# Tuning a nanobody against a CesT family chaperone

The target is a CesT family type III secretion system chaperone from Noviherbaspirillum. The site is a patch of β-strands with aromatic and charged side chains, bordered by loops and helices.

Target sequence: MTETEFKNLCRQLSQSLGQADCESLGTSGRVQIDGIDLALFFDEQDSPDVLYCYVDMGPIPEESRLSAWEQLLVMNLLSGAKTNGVYSLDPASGHGLFVVHFMLPEKIEPETLAAAFRIYAQQAKAFQASLQEDADGGGMAGAAVSERAQFFNGMA

Starting nanobody, numbered sequentially along its chain: QVQLVESGGGLVQPGGSLRLSCAASGFEIRYYNMAWFRQAPGKEREGVSWLNRFIGKATYVDSVKDRFTISRHNANNTVYLQMNMLKPEDTAIYYCAATSPFGRNIDPDEAAYWGQGTQVTVSS

Here is the predicted structure of the unmutated complex.
Amino acid sequence: MTETEFKNLCRQLSQSLGQADCESLGTSGRVQIDGIDLALFFDEQDSPDVLYCYVDMGPIPEESRLSAWEQLLVMNLLSGAKTNGVYSLDPASGHGLFVVHFMLPEKIEPETLAAAFRIYAQQAKAFQASLQEDADGGGMAGAAVSERAQFFNGMA
Amino acid sequence: QVQLVESGGGLVQPGGSLRLSCAASGFEIRYYNMAWFRQAPGKEREGVSWLNRFIGKATYVDSVKDRFTISRHNANNTVYLQMNMLKPEDTAIYYCAATSPFGRNIDPDEAAYWGQGTQVTVSS
Repeated sequence: MTETEFKNLCRQLSQSLGQADCESLGTSGRVQIDGIDLALFFDEQDSPDVLYCYVDMGPIPEESRLSAWEQLLVMNLLSGAKTNGVYSLDPASGHGLFVVHFMLPEKIEPETLAAAFRIYAQQAKAFQASLQEDADGGGMAGAAVSERAQFFNGMA
Repeated sequence: QVQLVESGGGLVQPGGSLRLSCAASGFEIRYYNMAWFRQAPGKEREGVSWLNRFIGKATYVDSVKDRFTISRHNANNTVYLQMNMLKPEDTAIYYCAATSPFGRNIDPDEAAYWGQGTQVTVSS
């Protein structure tokens, strides 16, 4: 994919996502969907066949850090072949992160990418909601730990 | 404690060269988009150059392209700006910054850490 094709793709994506400004995504590489920040990165010289997508899963409260980190790792295990992305952490911000690499992005319909991005935004919102529930209830925090223990026992 | 310390500024004649250094402590530079900004007298701070934290690609504003080279040494936790063919218009305070945006552009409003700056003066 060329830089020109990338900017055209970003314009079409912005239109499919209902953005009023259809030009800034190709320049900034940033878009927000339902309050969730996503970023695109493309470099014709380094990786002409790859579109990088980063989804900000939001802040992780210190009191939930260990369980949230385990949840992200377990989500990677359980995703299987259903996703081409990886749950991770941004070491600079401490936020949860979902990373997706789209191969041969010029062959992907913009509407398909837009639909995928809406799903990623919903997943990020669900992850944040699960952290809030764990933080609000001591008993719920204990239940979350118990569910993880049952999961690991089932794998052994 | 997080700290960025710039050095290597000074007075130089037009056509000369300087090498700026930015030593980081309290965090690892490989996790950030490391950037150089500058502020000339009476002007707003502007981006000069930055390194993408994921692929290490250097980006330059047009006014310094082919004259300036940004680089990093992760083992020494230090970022450099090699400035060649200096012009009087390059006179400014140069700031090192650690930024973390994922997009394609640097944003000074998203910088997590700033150095105190080093003066570069280009005059005959």

All structures and outcomes here are computed, and none has been checked by experiment. Each round makes a few swaps in the reference, the best design so far, and is compared with it.

## CDR2 and CDR3 over the strands

Round 1 is P101L/F102L in CDR3. P101 grazes the target's R30, while F102 packs against its Y54, D90 and L97. The predicted verdict is strongly detrimental. The variant has no reliable pose; losing a rigid proline and an aromatic ring together may unsettle the loop.

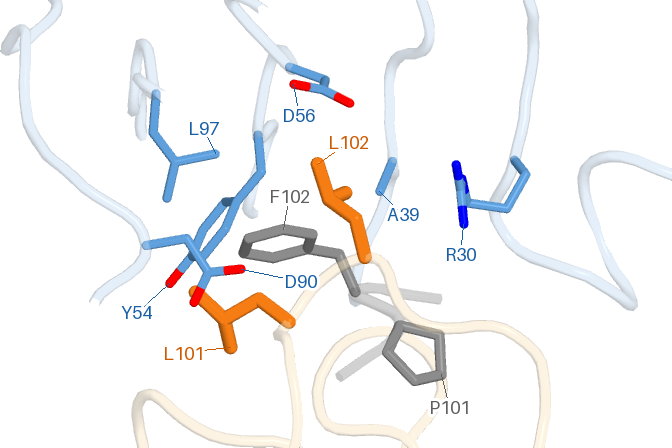
P101L/F102L near the target's R30, Y54, D90 and L97, with old side chains gray, new ones orange and target residues blue. Only one of the repeated predictions is pictured each time, with dashes for its possible hydrogen bonds; a bond that most other predictions lack is treated as absent in the text.

Round 2 tries F54W/S100T/G103I. The binder's F54 rests on the target's Y54, S100 brushes its A92, and G103 skims its 28–30 and 39–41 stretches. With these installed, the nanobody is expected to be an inferior binder. No dependable pose emerges. All three swaps add bulk, so crowding is plausible.

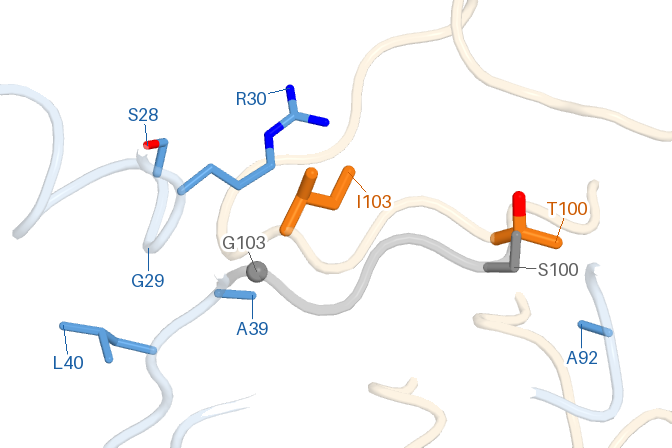
S100T and G103I beside the target's S28, R30, A39 and A92.

Round 3 is I55S/R104M. In CDR2, I55 lies against the target's F41, D43 and D46. R104 forms a salt bridge with target E3, packs on F6, S28 and G29, and hydrogen-bonds to the target's backbone, though it also sits near the like-charged K7. This variant is predicted to bind far worse than the reference. Its pose is uncertain, and either swap could be responsible.

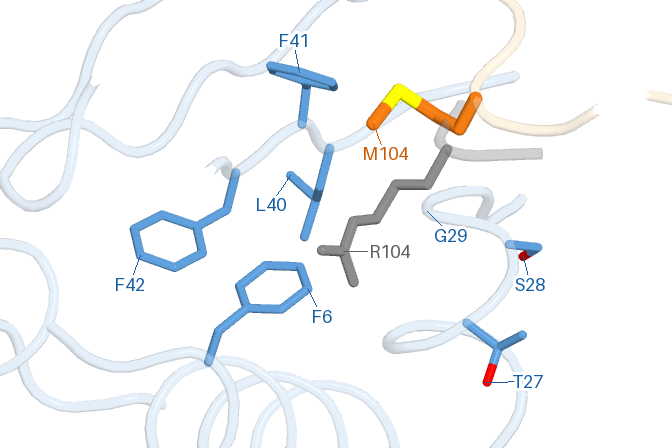
R104M, laid onto the earlier pose, near the target's F6, S28 and F42.

Round 4, F54Y/R104H, changes the ring touching target Y54 and the arginine paired with target E3. I'd call it a heavy predicted loss. No pose is trustworthy enough to show whether the added hydroxyl or the shorter, mostly neutral histidine is the trouble.

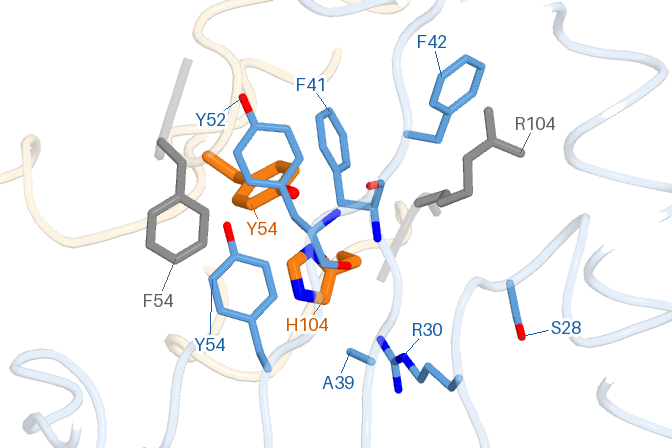
F54Y/R104H, laid onto the earlier pose, near the target's F41, F42 and Y54.

## The edges of the site

Round 5 makes N105K/I106F. N105 only grazes the target's T27, S28 and R30, and I106 has no lasting contact. The computed verdict is strongly detrimental, with no reliable pose. A lysine near target R30 could be repelled, or the larger side chains could disturb CDR3.

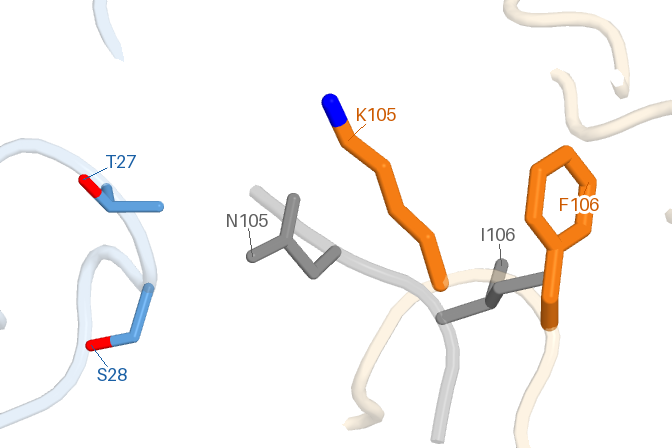
N105K/I106F beside the target's T27 and S28.

Round 6 is R53Q/I55K. R53 forms a salt bridge with the target's D90, and I55 covers its F41. With both swaps in place, the model expects a far inferior binder and cannot place it with confidence. Glutamine gives up the ion pair, and lysine brings charge to an aromatic surface, so either could plausibly hurt.

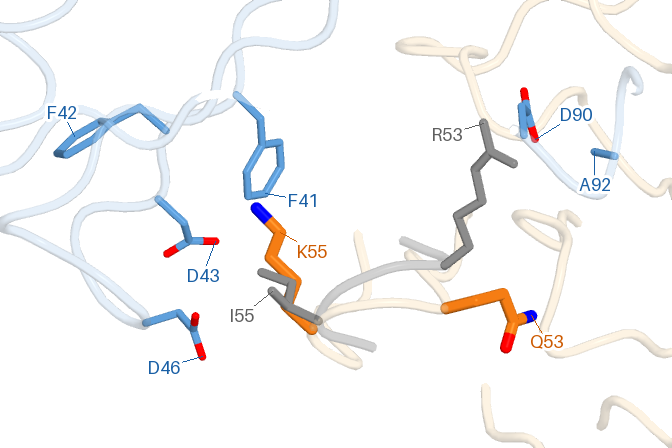
R53Q/I55K, laid onto the earlier pose, near the target's F41, D43 and D90.

Round 7 tests Y32K/S100N. Y32 in CDR1 packs on the target's A92, which S100 also brushes. The variant is predicted to bind much worse than the reference, and its pose is unresolved. Lysine may be a poor substitute for a flat ring against alanine, though the asparagine could contribute too.

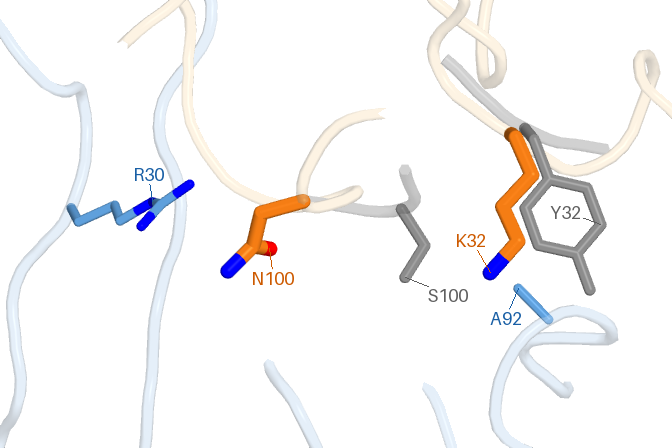
Y32K/S100N near the target's R30 and A92.

## The flanks of CDR3 and the aromatic patch

Round 8 is T99S/R104F. T99 makes no steady contact, whereas R104 holds the salt bridge to target E3 and several backbone hydrogen bonds. I'd call this a predicted winner, and it becomes the reference.

Neither new residue touches the target consistently. Instead, F54 gains target F41, I55 trades target D46 for Y52, and the binder's K57 pairs with target E3, while F102 loses target D90. The benefit may come from CDR2 settling onto the aromatic patch. R104's contacts are evidently dispensable here, but they do not explain why the methionine and histidine variants fared so differently.

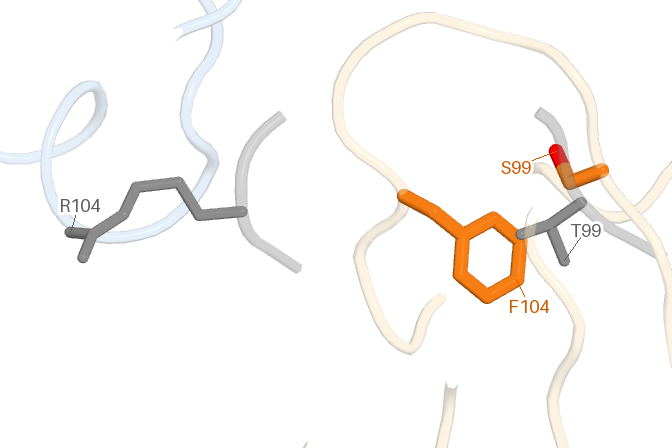
T99S/R104F, with the old binder laid onto the new pose and no target residue close enough to draw.

Round 9 tries F54Y/G103R. F54 now touches both F41 and Y54 on the target, and G103 skims its S28, R30, A39 and F41. The predicted effect is severely detrimental, and no firm pose results. Arginine would bring bulk and positive charge close to target R30, although the tyrosine is also a suspect.

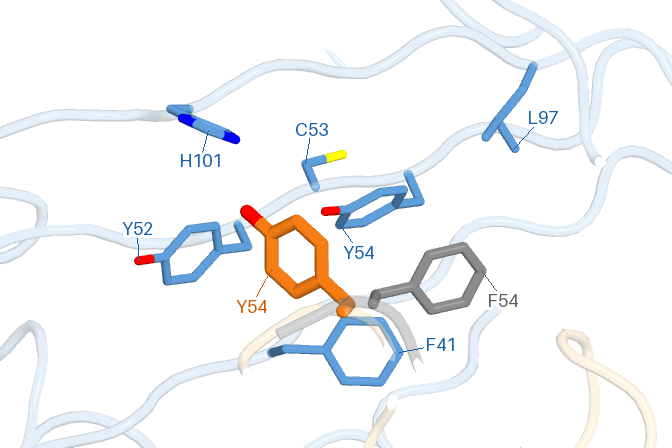
F54Y, laid onto the earlier pose, near the target's F41, Y52 and Y54.

Round 10 is F54L/I55L. Between them, the old residues cover the target's F41, Y52 and Y54. With two leucines installed, the nanobody should be a far inferior binder, according to the model. There is no reliable pose. Since both positions stay hydrophobic, shape probably matters here.

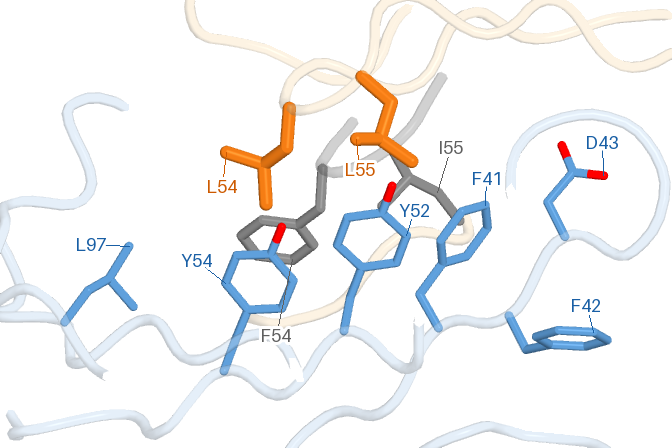
F54L/I55L beside the target's F41, Y52 and Y54.

Round 11 makes N105G/I106D. N105 lightly touches the target's T27 and S28, and I106 still has no regular partner. The variant is predicted to bind better than the reference and replaces it. G105 makes no steady contact, D106 grazes target T27, and F104 now packs on target G26. These small changes explain little; glycine may ease a turn, or aspartate may suit an exposed position better than isoleucine.

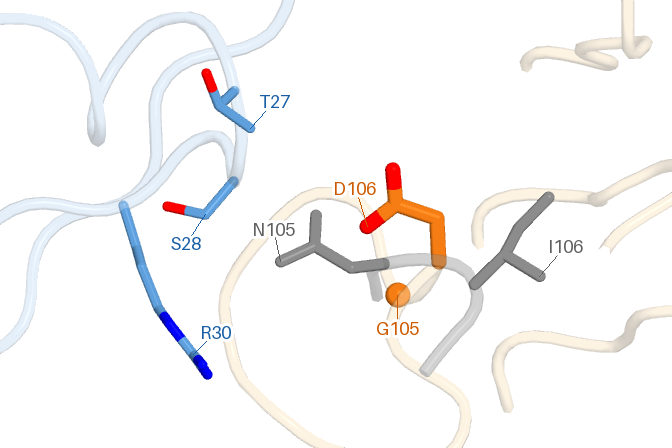
N105G/I106D near the target's T27, S28 and R30.

## The tip of CDR3

Round 12 is R30E/G103V. The binder's own R30, in CDR1, has no steady contact, and G103 skims the target's 28–30 stretch, A39 and F41. I'd call the pair neutral for predicted binding, so the reference stays. E30 remains unengaged and V103 packs on target R30. However, F102 loses its backbone hydrogen bond to that arginine, and F104 leaves target G26 and T27, so gains and losses may cancel.

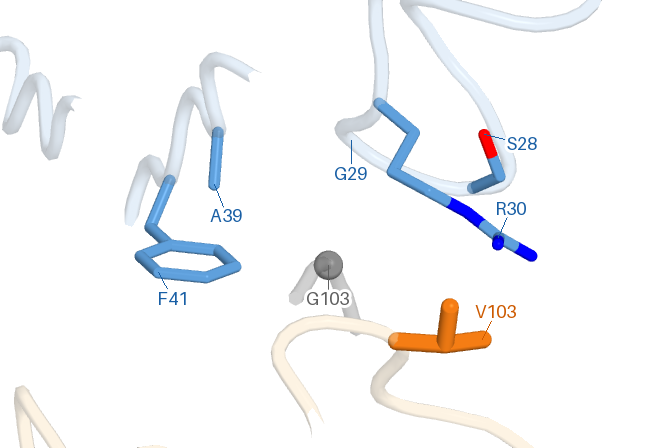
G103V near the target's R30, A39 and F41.

Round 13 combines P101S/F102L/G103V. P101 grazes target R30, and G103 lies lightly on the same region. F102 hydrogen-bonds to that arginine through its backbone and spreads over target residues 37–39, 54–56 and L97. The computed verdict is beneficial, and all three swaps carry forward.

S101 has no lasting contact, L102 packs on the target's L38, A39, Y54 and D56, V103 on its R30 and F41, and S100 on its A92. The bridge from K57 to target E3 disappears, as does F104's packing. A smaller residue at 102 and a freer backbone may let valine seat better. F102L also appeared in round 1 and G103V in round 12, so their value appears to depend on the surrounding sequence.

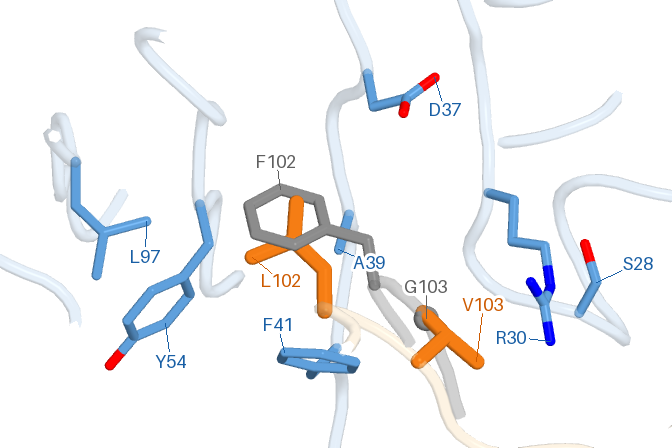
F102L and G103V among the target's R30, A39, F41 and Y54.

Round 14 tries V103S/G105D. V103 packs on the target's R30 and F41, and G105 just reaches that arginine. With these installed, the nanobody is expected to be an inferior binder. Yet S103 hydrogen-bonds to target S28 and R30 and still touches F41, D105 forms a salt bridge with R30, and K57 regains target E3. The new polar contacts may not repay the cost of shedding water, valine's packing or glycine's flexibility.

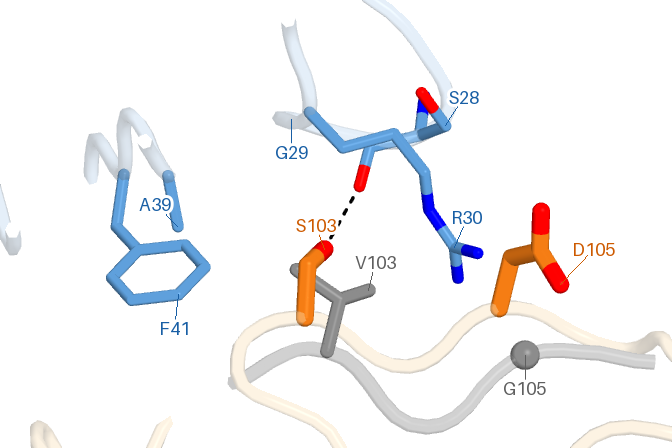
V103S/G105D beside the target's S28, R30 and F41.

## Around the target's A92 loop

Round 15 is Y32R/S100G. Y32 rests on the target's A92, and S100 on its A92 and S93. This variant is predicted to bind far worse than the reference, with no dependable pose. As in round 7, a cation replaces the ring while position 100 also changes, suggesting that this pair of contacts is sensitive.

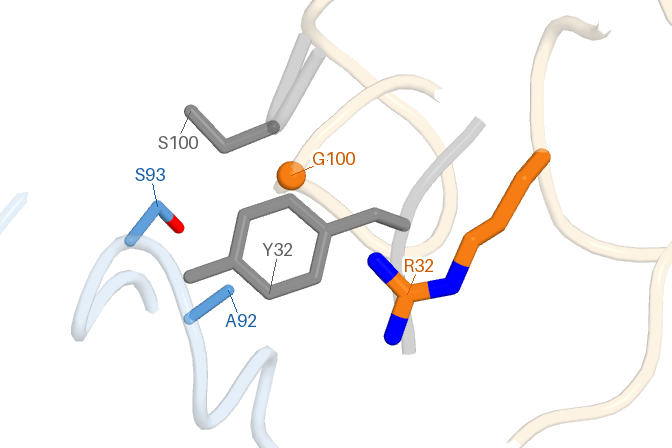
Y32R/S100G beside the target's A92 and S93.

Round 16 makes F54Y/S100H. F54 packs on the target's F41 and Y54, and S100 on its A92 and S93. I'd call it a predicted loser. Both new side chains keep the same partners, so the contacts do not explain the drop. A partly buried hydroxyl or a cramped histidine might.

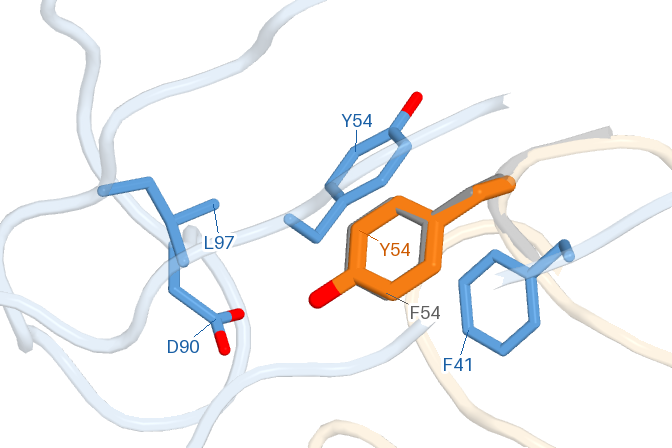
F54Y near the target's F41, Y54, D90 and L97.

## What the target wants

The best design comes from round 13 and carries T99S/P101S/F102L/G103V/R104F/N105G/I106D, all in CDR3. It is predicted to bind far better than the starting nanobody, with a confidently modelled interface.

Its sequence: QVQLVESGGGLVQPGGSLRLSCAASGFEIRYYNMAWFRQAPGKEREGVSWLNRFIGKATYVDSVKDRFTISRHNANNTVYLQMNMLKPEDTAIYYCAASSSLVFGDDPDEAAYWGQGTQVTVSS

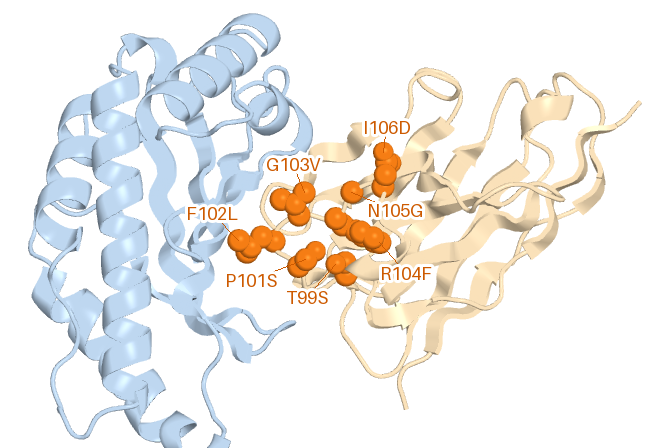
The final complex, with the target pale blue, the binder pale orange and the changed side chains as orange spheres.

The predictions favor a hydrophobic center, with the binder's F54 and I55 on the target's F41, Y52 and Y54. Beside them, medium-sized aliphatic residues fit: L102 over target L38, A39 and Y54, and V103 against target R30 and F41. The binder's Y31, Y32 and small S100 cover the target's 91–93 loop. Its R53 and E110 form salt bridges with target D90 and R30, and its K57 hydrogen-bonds to the backbone of target F42. Further along CDR3, the F104, G105 and D106 combination is favored despite little direct contact.

The predictions disfavor every tested variant that replaces Y32, R53, F54, I55 or S100, puts isoleucine or arginine at 103, or places a charge at 105. Those swaps always came with others, so each warning is provisional. Above all, the modelled results favor the fit of CDR3 as a whole over the addition of individual polar contacts.